# Mutating a minibinder against a bacterial DUF4326 domain-containing protein

Target, a bacterial DUF4326 domain-containing protein (possibly one domain of it): MTDAGRLAPAQGPVGVQLRRSAGWRMPPNTVKVARPSRWGNPFVVTPLRDARTCVALFESAMQGIWSPAISAHLPEALNGYREHHAWLARLGAHPLDAVRELRGFNLACFCPVGAPCHRDVLLRLAAA

Starting minibinder, 85 residues: ESIQDLSRRIFKKAKRIEKEKGEEAGRRFKFYFAIVFGLRVAKIIMEKLGISVEEVAVMPMSEILEILSDEEKEELKKIMREFLK

Folding the sequences together gives this model.
């Protein structure tokens, strides 16, 4: 939680870790970007796809030009195309335009701060 | 006009097709674009870096765009413009 009278307000928006512990509360000016939010990363970790890869796929999806043809020979990539297509439908606008609504907000996800997470991609793109 | 600007126009055209000709037509347009564009990207990057299709498949598009030459980007834009006609 960020206190408005302290050092944190001098920085732009930050990543926040969602917690399930008793007493934890969402800081003000913070948006959830974890599933089932429409900002949730559609690319799930599998035995063939680690967290870093899921974040890389999310970053590509944010360009709105993900291509299953790049991955035509991999079942994971075909599933990635389906995930991307469904996600674009839920988003309702081009990802680079839609992400502007997150500008100025802290972004929260269950991933620890510092771990590979699509939250960092969203922070960077929203600030641009 | 950047690749990202053209991507926004492709997205808008897909939405128009969906509204005018139905959801399946919009999906088919996006799928054909993805196939044609993606094959060209894969070919360029595999040749440029000497890597496998599996390696290209998990590269973020932002990383790909950073390493492409202006000529390679223009080749990709040409494809995008054909889909916008």
């Amino acid at each position: 939680m960020t206190d408005a009278g302290r050092l944190a307000p001098a920085q732009g928006p930050v990543g926040v870790q969602l917690r399930r512990s008793a007493g934890w509360r969402m800081p003000p000016n913070t948006v959830k970007v974890a599933r089932p939010s429409r900002w949730g990363n559609p690319f799930v970790v599998t035995p063939l796809r680690d967290a870093r890869t899921c974040v890389a796929l999310f970053e590509s999806a944010m360009q709105g030009i993900w291509s299953p043809a790049i991955s035509a020979h991999l079942p994971e990539a075909l599933n990635g195309y389906r995930e991307h297509h469904a996600w674009l439908a839920r988003l309702g606008a081009h990802p680079l335009d839609a992400v502007r609504e997150l500008r100025g907000f802290n972004l929260a996800c269950f991933c620890p701060v510092g771990a590979p997470c699509h939250r960092d991609v969203l922070l960077r793109l929203a600030a641009a | 006009e950047s690749i990202q600007d053209l991507s926004r126009r492709i997205f808008k055209k897909a939405k128009r097709i969906e509204k005018e000709k139905g959801e399946e037509a919009g999906r088919r347009f996006k799928f054909y674009f993805a196939i044609v564009f993606g094959l060209r990207v894969a070919k360029i990057i595999m040749e440029k870096l000497g890597i496998s299709v599996e390696e290209v498949a998990v590269m973020p598009m932002s990383e790909i765009l950073e390493i492409l030459s202006d000529e390679e980007k223009e080749e990709l834009k040409k494809i995008m413009r054909e889909f916008l006609k």

The site combined target helices with two loop stretches, G64 to W66 and G92 to H94. In the starting design, binder helix 1 lay against target Q63, L88, A93, H94, L96 and D97, while helix 2 met target I65, Y81 and H85. The binder segment running from helix 3 into helix 4 covered target T53, A56, E59 and S60 and reached Q63 and I65.

All structures and binding effects described here were computed by a prediction model, and none was measured in a laboratory. Each candidate was made from the best design so far, called the parent. Mutations always refer to the binder, and target residues are labelled as such.

## 1. G38L+V56I

Binder G38 in helix 2 became leucine, and V56 in helix 3 became isoleucine. Neither had kept up any contact with the target. Predicted binding was reduced, and the candidate could not be placed reliably on the site. Added bulk may have disturbed the binder's own packing or its approach to the target.

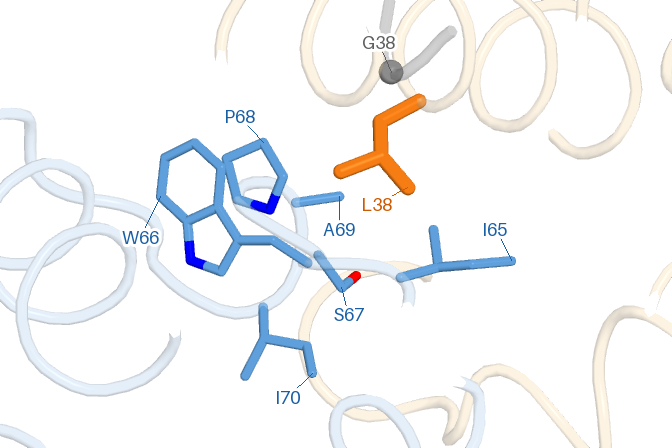
G38L near target W66, S67 and P68, with the old side chain in gray, the new one in orange and target residues in blue. Dashes in these pictures mark polar contacts in a single prediction; the text goes by what most predictions agree on, which may be fewer bonds.

## 2. A34L+M61K

Leucine replaced binder A34 in helix 2, which had grazed target W66. Lysine replaced M61 in helix 4, which had rested against target S60, Q63 and I65 and hydrogen-bonded to S60 through its backbone. The modelled interface deteriorated severely, leaving no dependable arrangement to inspect. Burying a charge beside target I65 could have been costly, as could crowding W66.

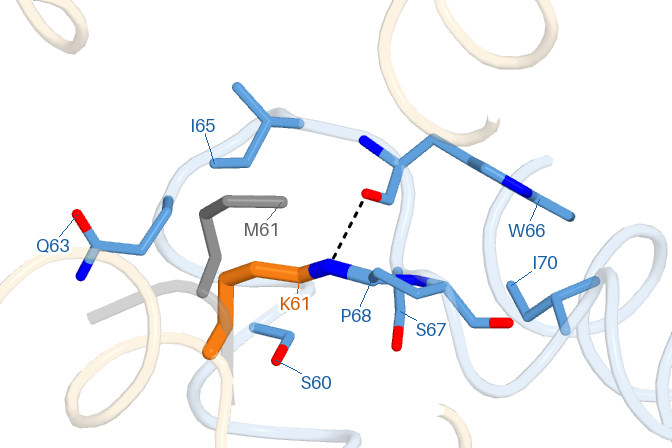
M61K beside target S60, Q63 and I65.

## 3. R8N+A57V

This candidate put asparagine at binder R8 in helix 1 and valine at A57 in helix 3. The arginine had lain along target H94 and L96 and formed a salt bridge with D97, while the alanine had only brushed target L57. Predicted binding was greatly reduced, and the binder's position became uncertain. Short, neutral asparagine cannot form that salt bridge, a plausible cause, although the valine may have contributed.

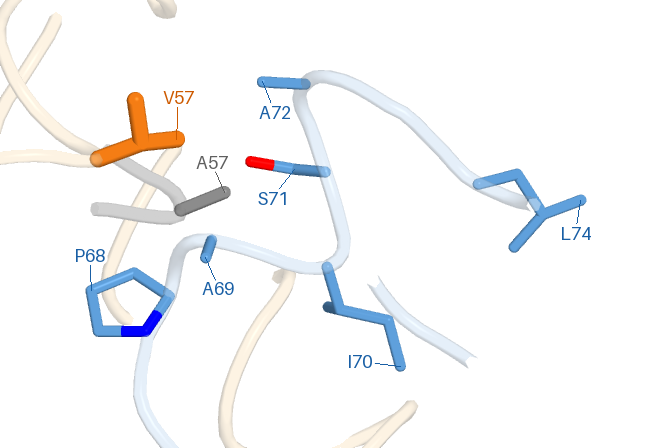
A57V with target P68, A69 and I70.

## 4. F11H+G38D

Binder F11 in helix 1, nestled against target L88, A93 and H94, became histidine. G38, which had no regular target partner, became aspartate. The modelled interface deteriorated, and no clear binding mode emerged. Both mutations added polarity, which may have been hard to accommodate in partly buried surroundings.

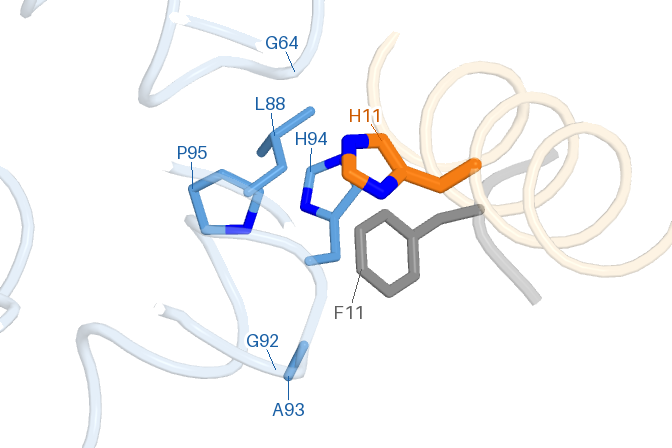
F11H among target L88, A93 and H94.

## 5. A42P+P60L

Proline was introduced at binder A42, a helix 2 position without lasting target contact. Leucine replaced the loop residue P60, which had sat against target A56 and E59. Predicted binding was sharply reduced, with no trustworthy placement. Proline lacks the amide hydrogen that a helix needs but often suits a turn, so either mutation could have distorted the binder's backbone.

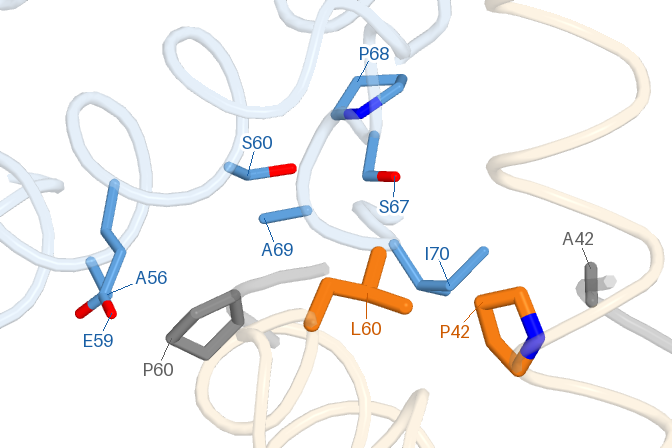
P60L and A42P with target A56, E59, S60 and P68.

## 6. F11N+M61H

Asparagine took the place of binder F11, which had touched target L88, A93 and H94. Histidine took that of M61, the partner of target S60, Q63 and I65. The modelled interface deteriorated badly, and new contacts could not be assigned. Exchanging two hydrophobic side chains for polar ones probably weakened separate patches at once.

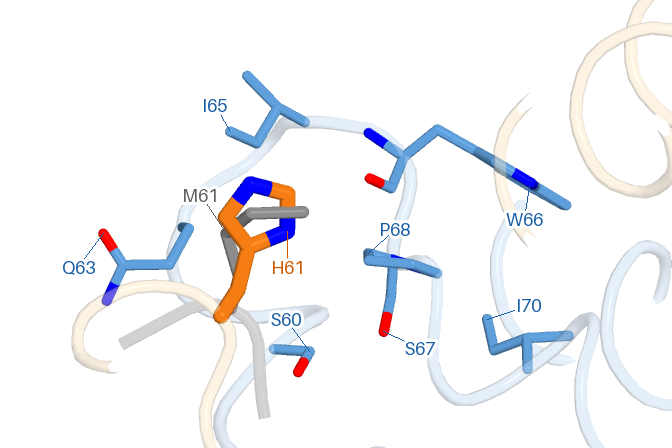
M61H next to target S60, Q63 and I65.

## 7. F11Y+R27M

Binder F11, against target L88, A93 and H94, became tyrosine. R27 in helix 2, which had leaned on target H85, became methionine. Predicted binding was improved, and this candidate became the parent.

Y11 kept target A93 and H94 but no longer touched L88, while M27 spread across target Y81, R82 and H85. Elsewhere, binder E23 gained a hydrogen bond to target H85, binder K30 met target Y81, and binder F31 reached target L74. Flexible, uncharged methionine may have suited the rings and positive charge of this target helix better than arginine, though its effect was not separated from the tyrosine's.

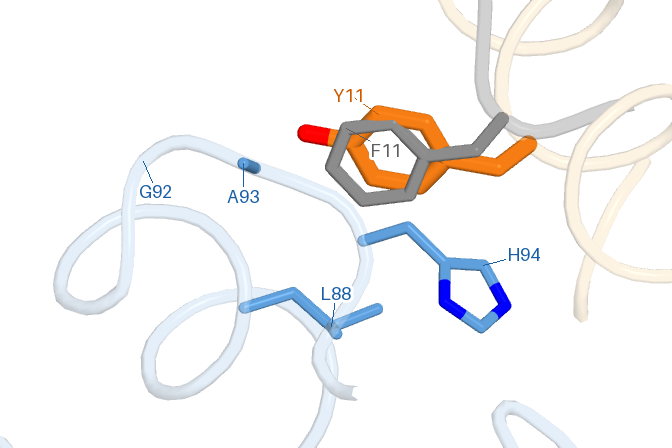
F11Y with target L88, G92, A93 and H94.

## 8. E24M+M61Q

Methionine replaced binder E24 in helix 2, which had formed a salt bridge with target R82. Glutamine replaced M61, which had contacted target S60, Q63 and I65 while its backbone hydrogen-bonded to target E59 and S60. The modelled interface deteriorated markedly from that of the new parent, and the complex was poorly defined. Likely causes were the loss of a charge pair, a polar amide beside target I65, or both.

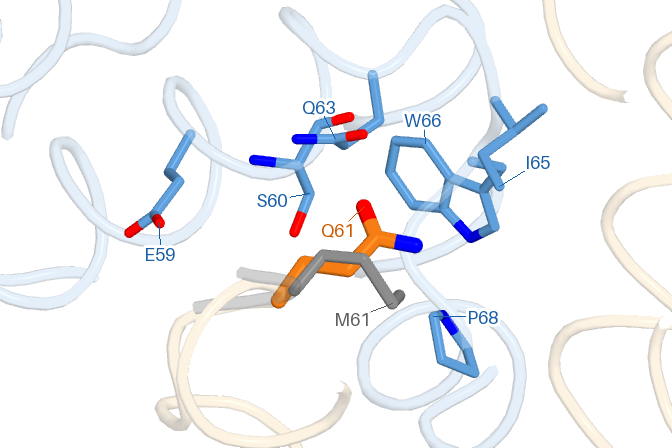
M61Q near target E59, S60, Q63 and I65.

## 9. S7P+Y11F

Binder S7 in helix 1, hydrogen-bonded to target H94 and the backbone of target Q63 and G64, became proline. Y11, against target A93 and H94, returned to phenylalanine. Predicted binding was strongly reduced, with no reliable docking. Since phenylalanine had been accommodated in the starting design, proline was the likelier cause: it lacks the hydroxyl and could have kinked the helix.

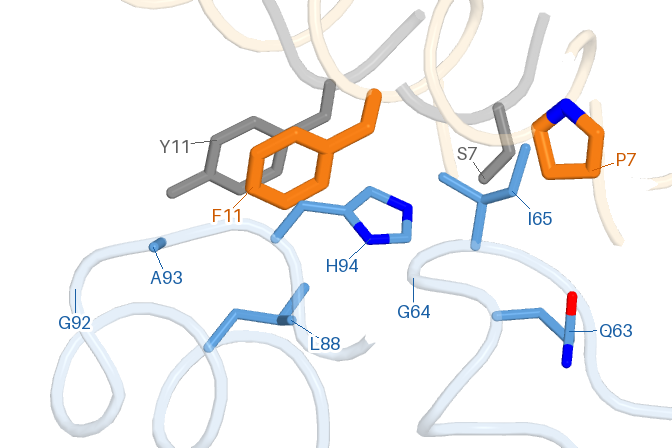
Y11F and S7P with target Q63, G64, A93 and H94.

## 10. Y11L+I35M

Leucine replaced binder Y11, which had covered target A93 and H94. Methionine replaced I35 in helix 2, which had made only glancing contact with target I70 and L74. The modelled interface deteriorated greatly, and the binder had no settled position. Branched leucine may have matched the target loop less well than a flat ring, but the methionine could also have been responsible.

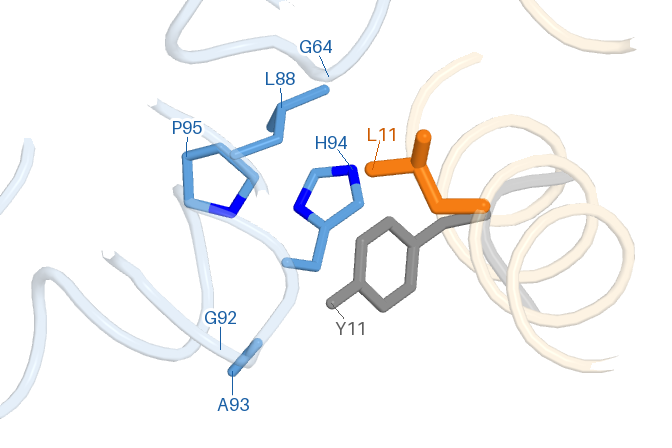
Y11L beside target G92, A93 and H94.

## 11. R8F+M27L

Binder R8, which had touched target H94 and L96 and paired with D97, became phenylalanine. M27, lying across target Y81, R82 and H85, became leucine. Predicted binding was much reduced, and the geometry was too uncertain to read. Phenylalanine offered no charge for target D97, and leucine may have lacked methionine's reach.

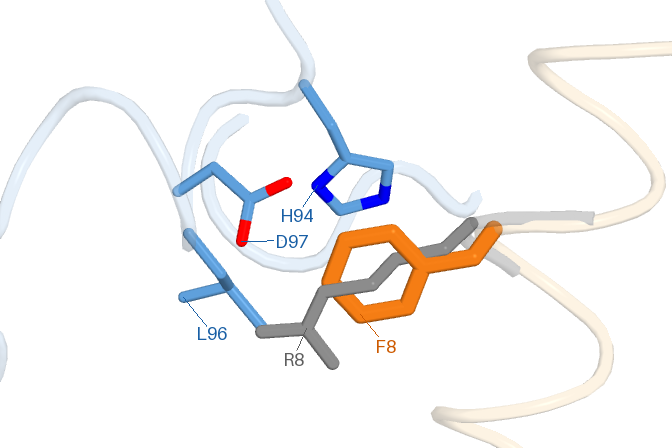
R8F with target H94, L96 and D97.

## 12. S7V+A34H

Valine replaced binder S7, the hydrogen-bond partner of target Q63, G64 and H94. Histidine replaced A34, which in this parent sat against target W66. The modelled interface deteriorated, and no convincing orientation was found. Both positions may have had room only for small residues, and valine also lacked serine's hydroxyl.

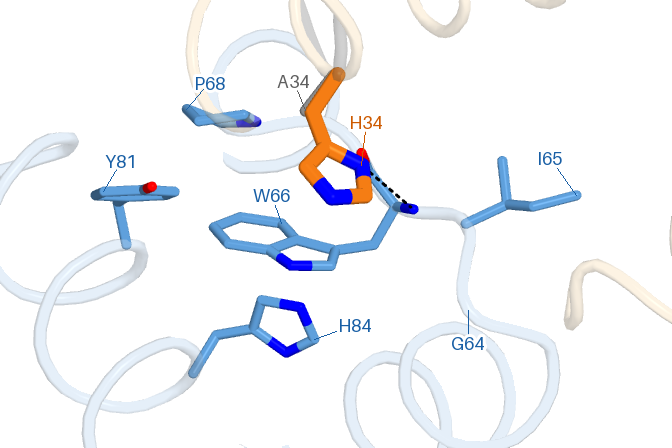
A34H near target I65, W66 and Y81.

## 13. Q4M+R8E

In helix 1, binder Q4 became methionine and R8 became glutamate. Q4 had hydrogen-bonded to target Q63 and touched L96, while R8 had engaged target H94, L96 and D97. Predicted binding was heavily reduced, without a credible model of the complex. Glutamate probably repelled target D97, and methionine could not reproduce the glutamine's hydrogen bonding.

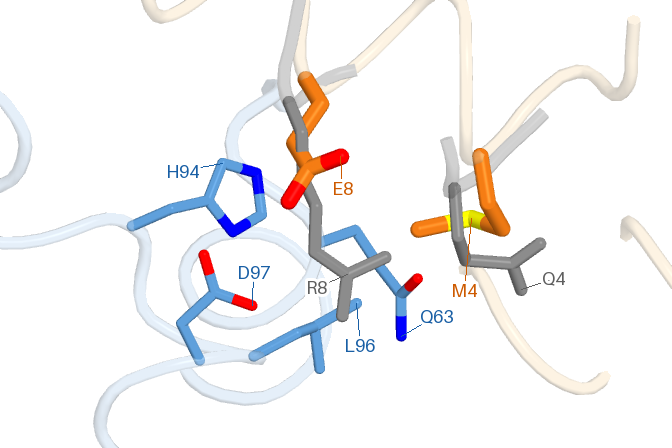
R8E and Q4M with target Q63, H94, L96 and D97.

## 14. R8E+F37L

Binder R8, the salt-bridge partner of target D97, again became glutamate. This time F37 in helix 2, which had pressed against target I65, became leucine. The modelled interface deteriorated steeply, and the placement remained unresolved. Every candidate that removed the positive charge at position 8 fared far worse, which suggested that it mattered, although each carried a second mutation.

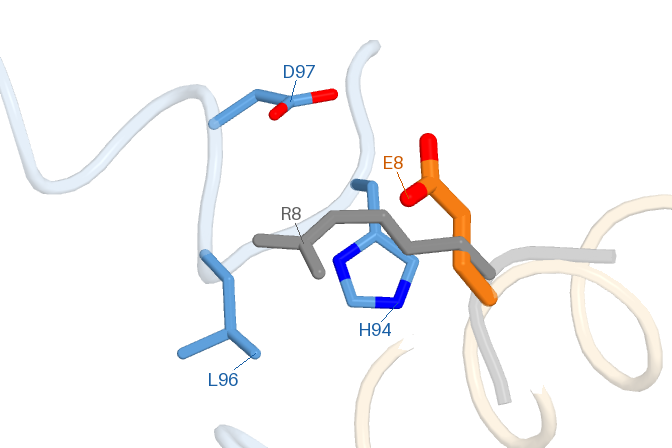
R8E beside target H94, L96 and D97.

## 15. K30E+V58I

Glutamate replaced binder K30 in helix 2, which had lain against target Y81 and hydrogen-bonded to H85. Isoleucine replaced V58 in helix 3, which had rested on target T53. The modelled interface improved, and both mutations were carried forward.

E30 kept both of the lysine's interactions and added a hydrogen bond from its backbone to target Y81. I58 stayed on target T53, while binder F31 lost contact with target L74. A negative charge may have been more welcome near target R82 and H85, though the larger side chain at position 58 could also have helped.

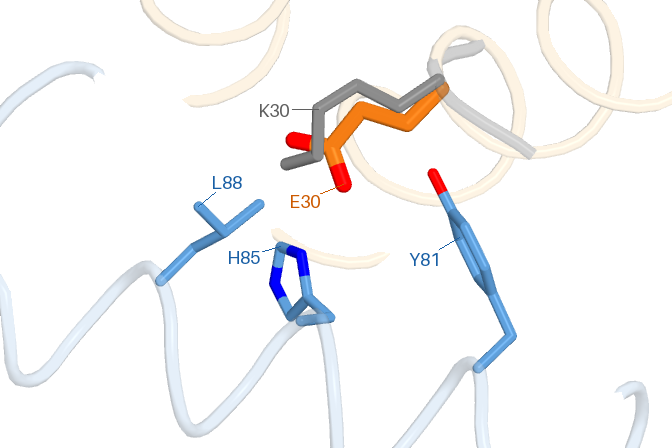
K30E with target Y81, H85 and L88.

## 16. F33W+I58S

Binder F33 in helix 2, which had no persistent target contact, became tryptophan. I58, on target T53, became serine. Predicted binding was improved, making this candidate the parent.

W33 now reached target I65, whereas S58 only skimmed target T53 and A56. Binder S7 lost its hydrogen bond to the backbone of target Q63. Extra hydrophobic cover from the larger ring plausibly outweighed these losses, but neither mutation was tried alone.

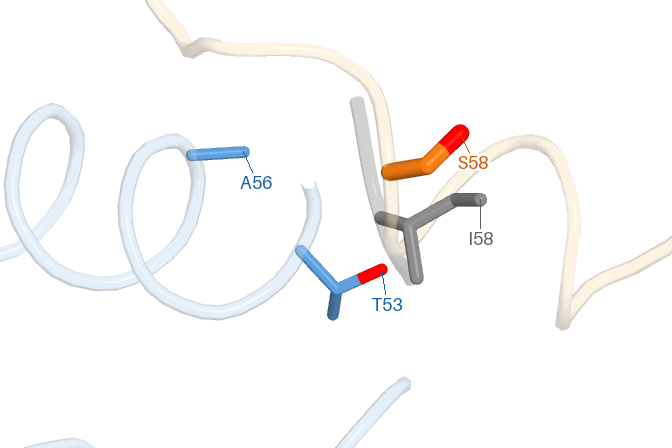
I58S near target T53 and A56.

## 17. F31L+E54R

Leucine replaced binder F31 in helix 2, which had touched target Y81 and hydrogen-bonded to it through the binder backbone. Arginine replaced E54 in helix 3, which had no consistent target partner. Predicted binding was essentially unchanged, and the parent was kept.

L31 still lay against target Y81, without the hydrogen bond, and R54 just reached target H73. Position 31 apparently did not require an aromatic ring, unless the two mutations offset each other.

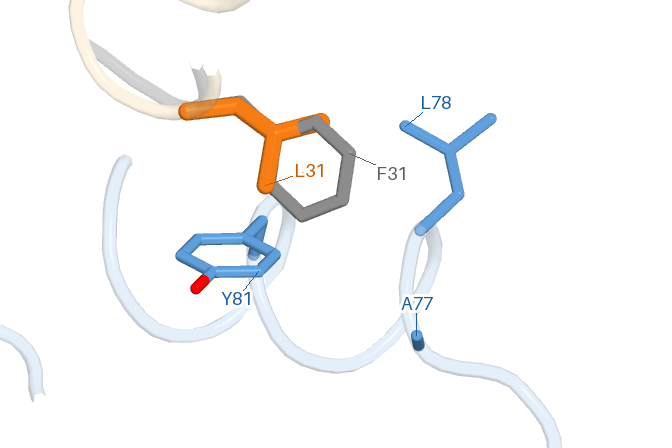
F31L with target A77, L78 and Y81.

## 18. S7A+I35M

Binder S7, hydrogen-bonded to target H94 and the backbone of target G64, became alanine. I35, by now resting on target P68, became methionine. The modelled interface deteriorated substantially.

A7 touched target I65 but made neither hydrogen bond, and M35 lay against target I70, S71 and L74. Binder I64 picked up target P68, while binder Q4 lost its hydrogen bond to target Q63. The new packing apparently could not make up for the lost polar interactions. However, I35M had also appeared in candidate 10, so it may have shared the blame.

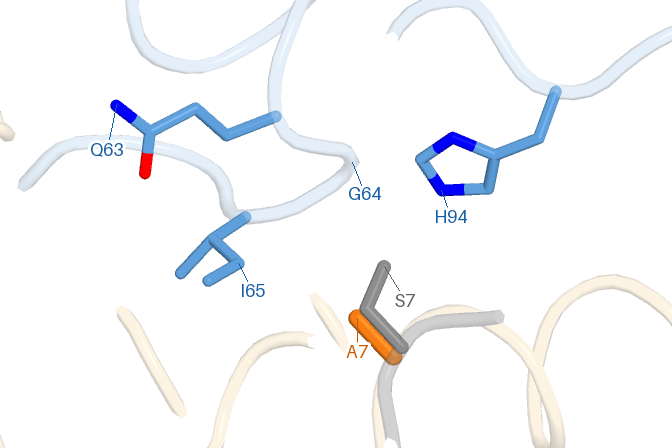
S7A among target Q63, G64, I65 and H94.

## The final design and what the predictions favored

Candidate 16 was the best overall, with predicted binding greatly improved over the start. Its net mutations were F11Y+R27M+K30E+F33W+V58S, and its interface was modelled with confidence.

Final sequence: ESIQDLSRRIYKKAKRIEKEKGEEAGMRFEFYWAIVFGLRVAKIIMEKLGISVEEVASMPMSEILEILSDEEKEELKKIMREFLK

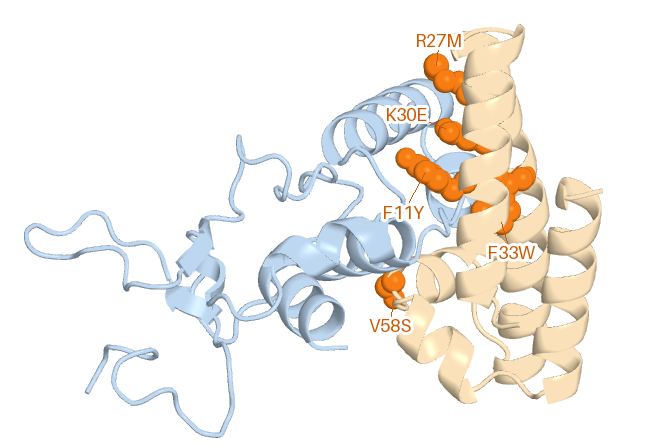
The final complex, with the target in pale blue, the binder in pale orange and side chains that differ from the start as orange spheres.

Because mutations came in pairs, preferences at single positions remained inferences. On binder helix 1, the predictions favored specific polar pairings: Q4 with target Q63, a small hydroxyl-bearing S7 with target G64 and H94, and a positive R8 with target D97. Position 11 was best served by tyrosine or phenylalanine against target A93 and H94.

On helix 2, they favored a flexible, nonpolar M27 across target Y81, R82 and H85, with binder glutamates 23, 24 and 30 supplying hydrogen bonds and a salt bridge to the same patch. Target I65 drew hydrophobic cover from binder I3, W33, F37 and M61, and a small binder A34 fitted against target W66. Binder P60 and S62 held target E59, while positions 31 and 58 appeared more tolerant.

The predictions disfavored candidates that removed or reversed the charge at binder position 8, lost the hydroxyl at 7, made 61 polar or charged, placed histidine, asparagine or leucine at 11, enlarged 34 or 38, put methionine at 35, or introduced proline into a helix.